Researcher: A tryptophan stands out at this site, with several of the nanobody's aromatic side chains gathered around it. The target is an ATP synthase F1 complex delta/epsilon subunit N-terminal domain-containing protein from the PVC group, possibly just one domain of it.

The target sequence is: MRRCTRSWRKARDPAANKERGRRSRLKVTILNPKHVLYEGEARSVFLPGDLAEFELMDHHTPIVSLLRPGNVVVDWKTSIKIKRGMVKFSNNECMVLVEE

The starting nanobody is: QVQLVETGGGLVQAGGSLRLSCVASGGAISRFLVGWFRQAPGKERDFVAGITASGGRTYYQDSVKGRFTISRDNAKNTVYLQMNSLKPEDTAVYYCKAFLSSYDEDDDYSYVWGRGTLVTVSS

This is the structural model for those sequences.
């Protein structure tokens, strides 16, 4: 018996080193009724959830949440101050609808 | 108005340590997502480390992970950046930024920056 371990040998995964250590991105769209406020890829989005702030990252579980007044913060760089809103995250896509 | 003042910068040899402080006034820092950023000469201001309002989660740029630690002391209205094993490439002006989470009709600010503190790491 040789070796069931052969099925996970590193040499059999030629793509393993391409993405090693690199964090995947999620698609982010932030809208108000008139305009697209943000559209692009990001590694993280902070959202002012109704109970507490929370972060969405690559492969977060699906969620729909209402948003309190606060900031939507994309990649620790772009900040959009909102009065209220909602977020839907699924399939690595983050859609945020806001009132500013 | 919330204001932020950074202190603790200075000249240090490679391998040394410094602790930066970001002291808030005009509001409770415990309510805000806070980040440290740095700007080397001729470069854009880059993210270094961040901490949630609750203090339960921290975030680091890859190049500083394991060497820098962000923390907060809400009783002192302060966020710290402990910098260990400093390298010449860490030389920069360091800024803290608070993302204001409260909202009212007359508040136009969504974030505030501090004035910065210079860190110079010599070889």
């Amino acid at each position: 018996m040789r070796r069931c371990t052969r099925s996970w040998r590193k040499a059999r995964d030629p793509a393993a080193n391409k993405e090693r250590g690199r964090r995947s991105r999620l698609k982010v769209t932030i809208l108000n009724p008139k305009h697209v406020l943000y559209e692009g890829e990001a590694r993280s989005v902070f959202l002012p959830g109704d109970l507490a702030e929370f972060e969405l990252m690559d492969h977060h579980t699906p969620i729909v949440s209402l948003l309190r007044p606060g900031n939507v913060v994309v990649d620790w760089k772009t900040s959009i101050k909102i009065k209220r809103g909602m977020v839907k995250f699924s399939n690595n896509e983050c859609m945020v609808l806001v009132e500013e | 108005q919330v204001q932020l003042v950074e202190t603790g910068g200075g000249l240090v040899q490679a391998g040394g340590s410094l602790r930066l402080s970001c002291v808030a006034s005009g509001g409770a820092i415990s309510r805000f997502l806070v980040g440290w950023f740095r700007q080397a000469p001729g470069k854009e201001r880059d993210f270094v480390a961040g901490i949630t309002a609750s203090g339960g989660r921290t975030y680091y740029q890859d190049s500083v992970k394991g060497r820098f630690t962000i923390s907060r002391d809400n009783a002192k209205n302060t966020v710290y950046l402990q910098m260990n094993s400093l390298k010449p490439e860490d030389t920069a002006v360091y800024y803290c930024k608070a993302f204001l989470s409260s909202y009212d009709e007359d508040d136009d600010y969504s974030y505030v920056w501090g004035r910065g503190t210079l860190v110079t790491v010599s070889s």

Modeller: Every structure and outcome here is computed, reflecting a model's assessment of the interface rather than measured binding. Numbering is sequential along each chain, not by an antibody scheme. That tryptophan is the target's Trp76, initially surrounded by the binder's Leu33, Phe37, Phe47, Tyr59 and Phe99.

Researcher: What do G55R in CDR2 and S102Y in CDR3 do to the binder?

Modeller: The mutant ranks higher than the start, and both mutations are kept. Arg55, like the glycine, has no stable target contact. Ser102 only grazes the target's Lys81, and Tyr102 only grazes its Asn71. The binder's Thr52 gains packing against target Phe46, but the contacts do not reveal which mutation matters.

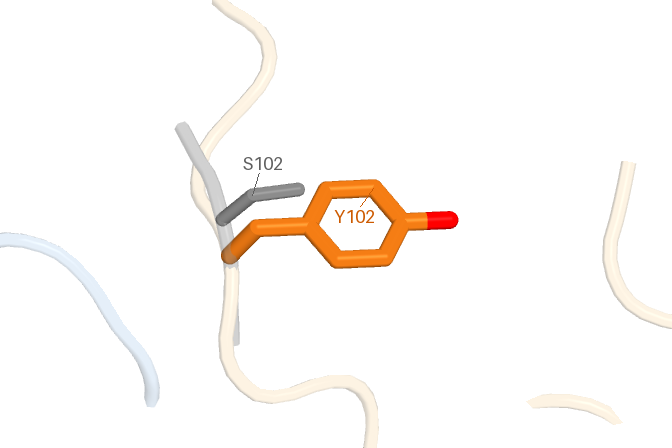
S102Y, with the old side chain gray and the new one orange; target residues, blue in close-ups, are too distant to be drawn here. In every panel, a dashed line is a polar contact in that particular model; the text follows the consensus of the predictions, so the two can differ.

Researcher: And G50R, in CDR2?

Modeller: It falls far behind the best design so far in the prediction and is dropped. Gly50 just brushes the target's Trp76, while the arginine mutant cannot be placed reliably. There may be too little room for a long side chain.

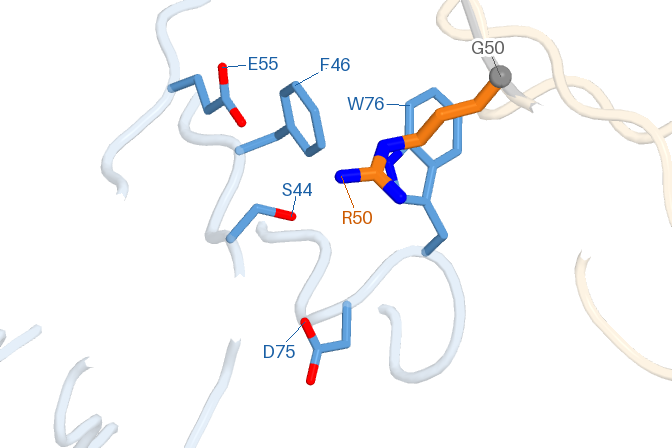
G50R laid onto the earlier design's pose, with target Ser44, Phe46, Glu55, Asp75 and Trp76.

Researcher: How does F99I, in CDR3, fare?

Modeller: It is expected to enhance affinity and is carried forward. Phe99 lies against target Val73, Trp76 and Ser79, whereas Ile99 meets Asn71 and Val73, and the pose shifts. Binder Ser101 gains a hydrogen bond to target Glu53 and a backbone pairing with Asn71, and binder Tyr102 reaches target Pro48. The binder's Tyr103 and Asp104 lose contact with target Lys83 and Lys81, respectively. A smaller, branched side chain may let the loop settle more favorably.

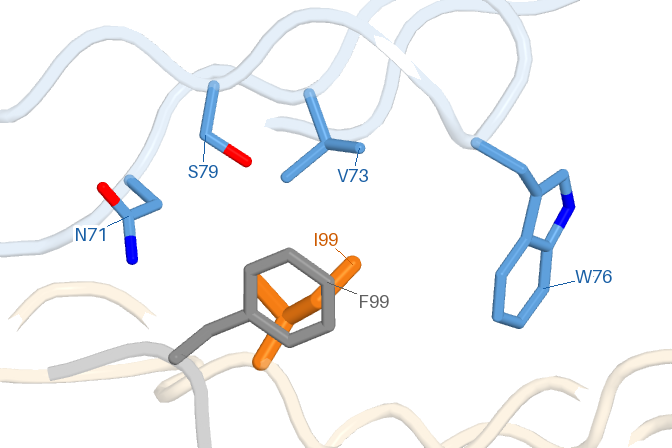
F99I, with target Asn71, Val73, Trp76 and Ser79.

Researcher: What about S101Q with Y103V, in the same loop?

Modeller: The pair comes out ahead in the prediction, so both stay. Gln101 rests against target Glu53, where serine made a hydrogen bond. Val103 keeps the tyrosine's packing against target Gly70 but not against Pro69 or Lys81. The backbone hydrogen bonds, from 101 to target Asn71 and from 103 to Pro69, survive. Neither mutation can be credited alone.

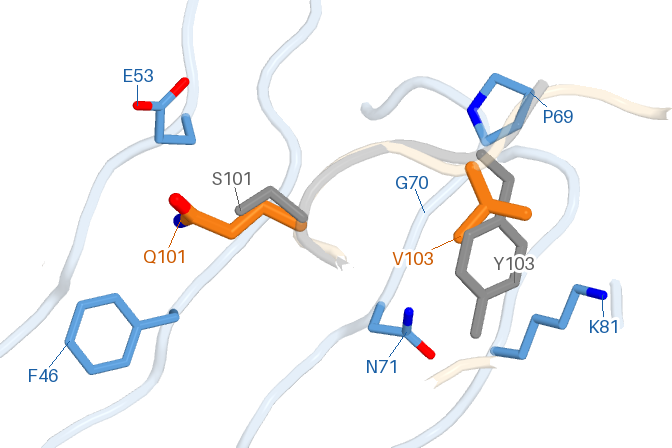
Y103V and S101Q, with target Phe46, Glu53, Pro69, Gly70, Asn71 and Lys81.

Researcher: What happens with T52V, in CDR2?

Modeller: This is predicted to be helpful and joins the best design so far. Both side chains touch the target's Phe46, but valine has a methyl in place of threonine's hydroxyl, which probably suits the nonpolar ring better. The binder's Ile99 also regains its contact with target Asn71.

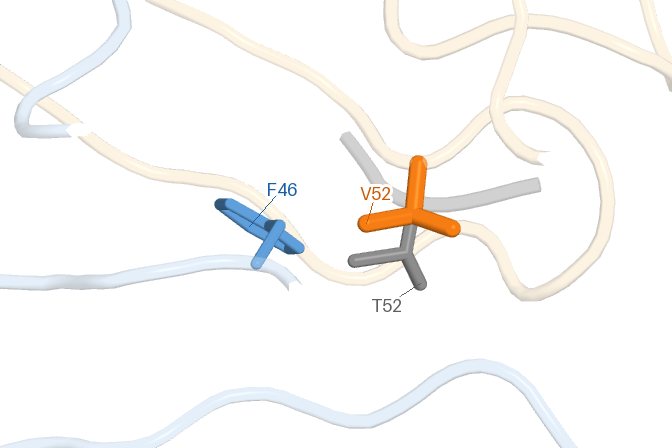
T52V, with target Phe46.

Researcher: And Q101E together with V103P, in CDR3?

Modeller: That mutant ranks far lower and is discarded. Gln101 and Val103 pair their backbones with target Asn71 and Pro69, but the mutant has no dependable pose. Proline cannot donate a backbone hydrogen bond, and glutamate would bring negative charge toward target Glu53. Either or both could be responsible.

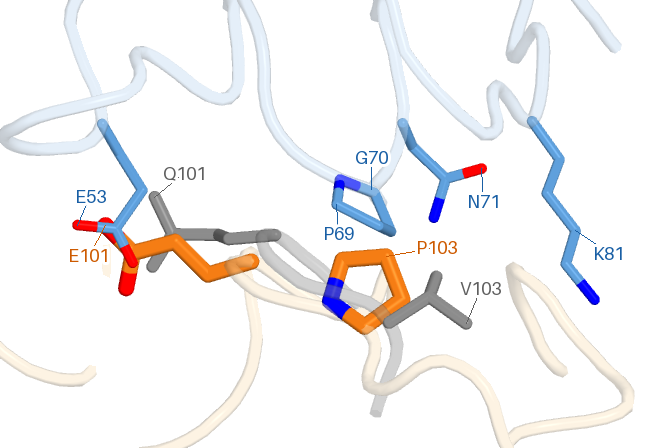
V103P and Q101E laid onto the earlier design's pose, with target Glu53, Pro69, Gly70, Asn71 and Lys81.

Researcher: What does V52G do in CDR2?

Modeller: It is expected to reduce affinity sharply, so valine stays. The packing against target Phe46 disappears, leaving glycine in faint contact with Trp76. Taken with threonine, this suggests that position 52 needs a side chain to cover the ring, preferably a nonpolar one.

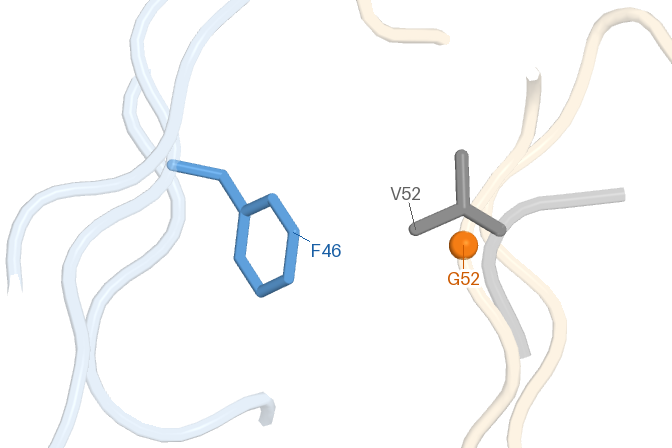
V52G, with target Phe46.

Researcher: How about L33I in CDR1 with R57M in CDR2?

Modeller: They come out behind in the prediction and are not kept. Ile33 touches the same target residues as leucine: Phe46, Val73 and Trp76. Met57 loses the arginine's salt bridge to target Glu55 and finds no lasting replacement. Binder Arg55 gains a hydrogen bond to the backbone of target Glu53, while binder Tyr111 leaves target Ser79. The lost salt bridge is a plausible cause, though isoleucine's shape may also matter.

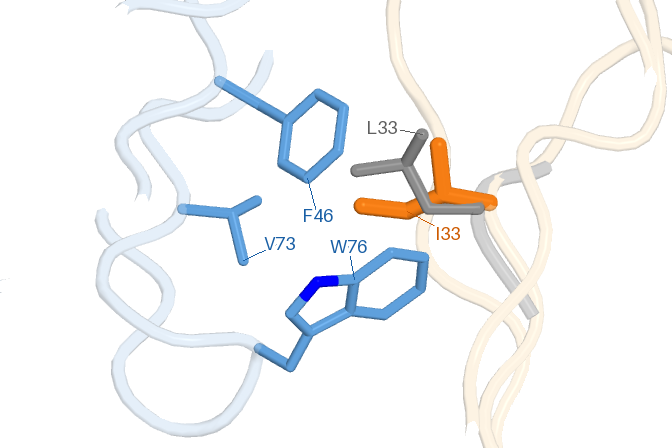
L33I, with target Phe46, Val73 and Trp76.

Researcher: What about Q101E alone?

Modeller: It is predicted to be very harmful, and glutamine remains. Glu101 keeps both the backbone bond to target Asn71 and the contact with Glu53, but that contact now brings like charges together. Binder Phe37 also loses target Trp76. Repulsion is the likely reason, since neutral serine and glutamine are both accommodated. It could also explain the earlier double mutant, leaving the effect of Pro103 unresolved.

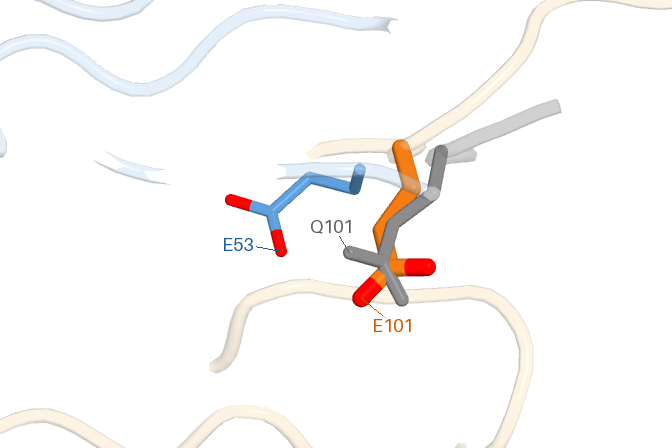
Q101E, with target Glu53.

Researcher: And L33P, in CDR1?

Modeller: The mutant ranks far lower and is set aside. Leucine spans the target's Phe46, Val73 and Trp76, whereas proline yields no trustworthy pose. Its short ring may fail to fill that hydrophobic patch, or may distort the binder's backbone.

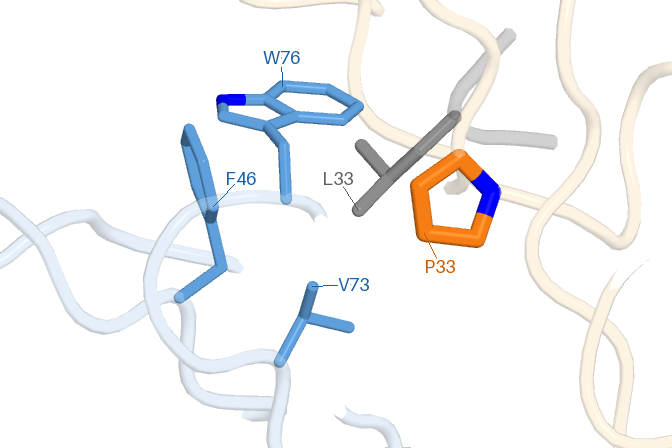
L33P, with target Phe46, Val73 and Trp76.

Researcher: What is the outcome for I99T, in CDR3?

Modeller: It is predicted to be harmless but brings no clear gain, so isoleucine stays. Thr99 retains the contact with target Asn71 and loses the one with Val73. Both residues branch at the beta carbon, so shape may count for more here than being wholly nonpolar.

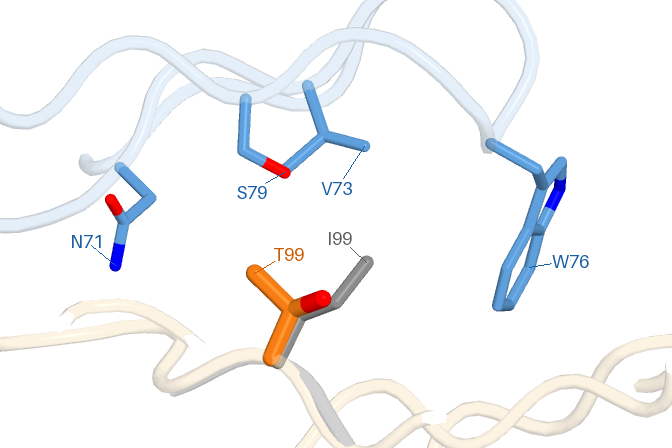
I99T, with target Asn71, Val73, Trp76 and Ser79.

Researcher: How does Y102E fare, further along that loop?

Modeller: A large reduction in affinity is expected, and tyrosine is retained. In the best design so far, Tyr102 nestles among target Pro48, Ala52, Glu53 and Arg68, with hydrogen bonds to the backbones of Gly49, Ala52 and Glu53. Glu102 trades all that for a salt bridge to Arg68, and binder Ile99 loses target Asn71. The charge pair apparently cannot replace the ring's packing and hydrogen bonding.

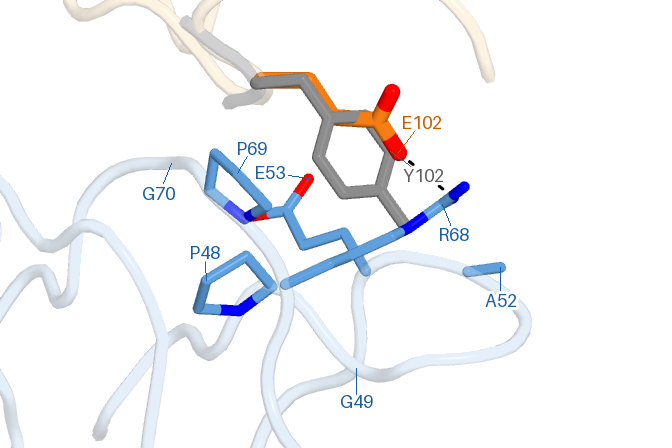
Y102E, with target Pro48, Gly49, Ala52, Glu53, Arg68, Pro69 and Gly70.

Researcher: And I99S?

Modeller: Serine comes out far behind in the prediction and is rejected. Isoleucine sits against target Asn71 and Val73, but the mutant's placement is uncertain. Since threonine is tolerated, the hydroxyl is unlikely to be the problem by itself. The missing branch is a better candidate.

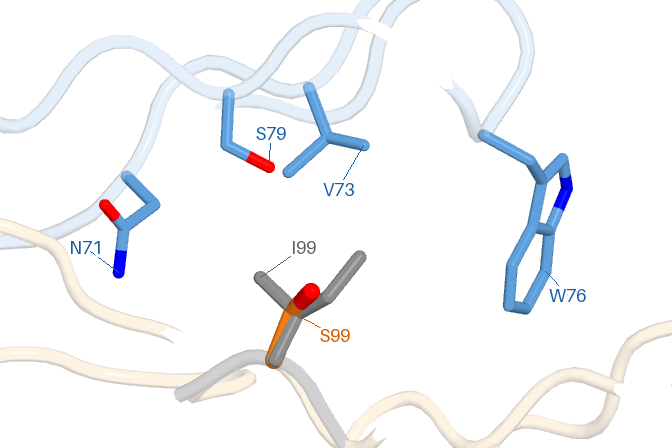
I99S laid onto the earlier design's pose, with target Asn71, Val73, Trp76 and Ser79.

Researcher: What do A28P and L33F do, both in CDR1?

Modeller: Together they rank higher, and the mutant becomes the best design so far. Position 28 has no persistent target contact before or after. Phe33 keeps leucine's contacts with target Phe46, Val73 and Trp76 and extends to Glu53. Binder Ser110 loses a hydrogen bond to target Asn71, and binder Tyr111 leaves target Ser79. The larger ring may fill the patch better, but proline could also help by stiffening the loop.

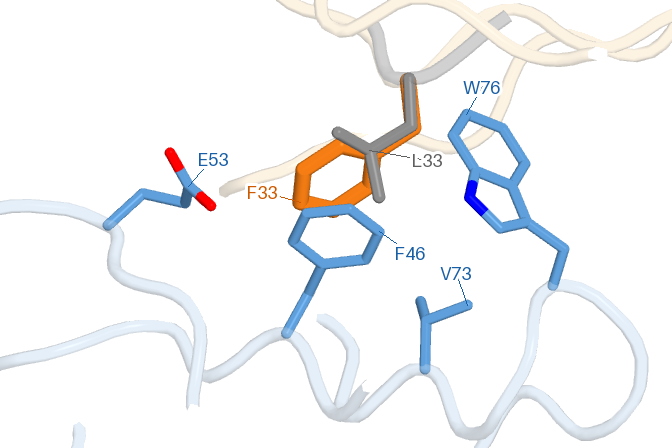
L33F, with target Phe46, Glu53, Val73 and Trp76.

Researcher: What about G50M with R55L, in CDR2?

Modeller: The combination is predicted to be very harmful, so neither is adopted. Met50 presses against target Trp76, which glycine only skims, and binder Phe33 loses its contact with that ring. Arg55 by now forms a salt bridge with target Glu53, while Leu55 has no regular partner. Crowding at the tryptophan would agree with G50R, but it cannot be separated from the lost charge pair.

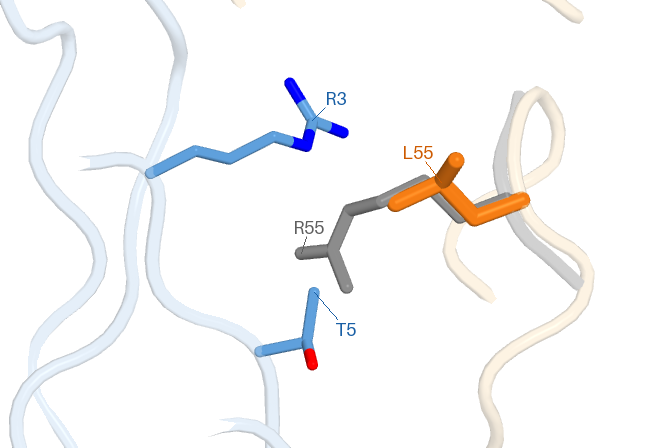
R55L, with the old binder laid onto the new pose and target Arg3 and Thr5 drawn.

Researcher: And Y59R in CDR2 with L100S in CDR3?

Modeller: This mutant ranks far lower and is not carried forward. Tyr59 lies against target Phe46, Glu55 and Trp76 and hydrogen-bonds to Glu55. Arg59 keeps Trp76 and forms a salt bridge with Glu55, but loses Phe46 and approaches the target's like-charged Arg43. Ser100 preserves leucine's backbone bond to target Asn71. Elsewhere, binder Phe37 and Lys97 pick up target Lys77, and binder Val52 gains target Trp76 as Phe33 loses it. The changes at 59 look the likelier cause, though L100S may contribute.

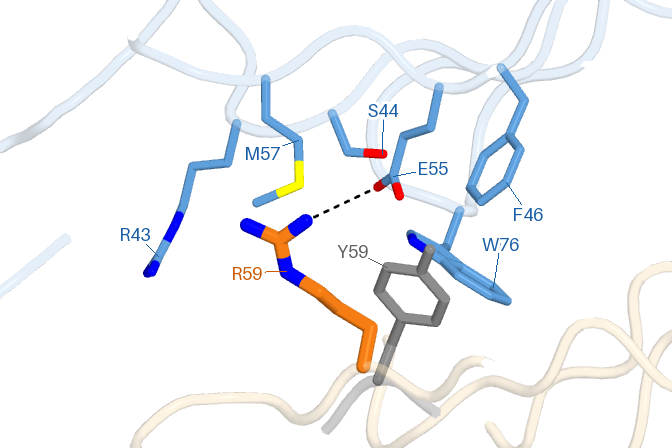
Y59R, with target Arg43, Ser44, Phe46, Glu55, Met57 and Trp76.

Researcher: Which design is best overall?

Modeller: The one carrying A28P, L33F, T52V, G55R, F99I, S101Q, S102Y and Y103V. It ranks far higher than the start, and its interface is predicted with confidence.

Its sequence is: QVQLVETGGGLVQAGGSLRLSCVASGGPISRFFVGWFRQAPGKERDFVAGIVASRGRTYYQDSVKGRFTISRDNAKNTVYLQMNSLKPEDTAVYYCKAILQYVDEDDDYSYVWGRGTLVTVSS

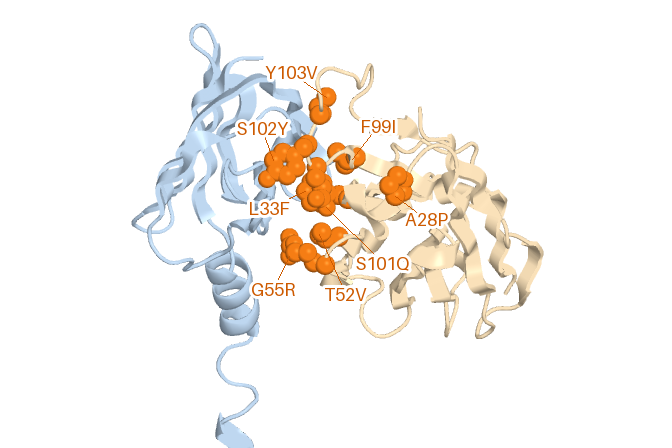
The whole final complex, with the target pale blue, the binder pale orange and side chains that differ from the start as orange spheres.

Researcher: So what does this target want from a binder?

Modeller: The predictions favor nonpolar cover for the target's Phe46, Val73 and Trp76, supplied by the binder's aromatic Phe33, Phe47 and Tyr59, with valine at 52 and a compact, beta-branched residue at 99. In CDR3, they favor backbone hydrogen bonds to target Asn71 and Pro69, a neutral residue at 101, and Tyr102 tucked against the target loop around Ala52. Binder Arg55 and Arg57 complement target Glu53 and Glu55, although neither is mutated alone, and binder Asp62 pairs with target Arg43.

The predictions argue against glutamate at binder positions 101 or 102, proline at 33, glycine at 52 and serine at 99. Position 50 appears best left as glycine, giving the target's tryptophan room.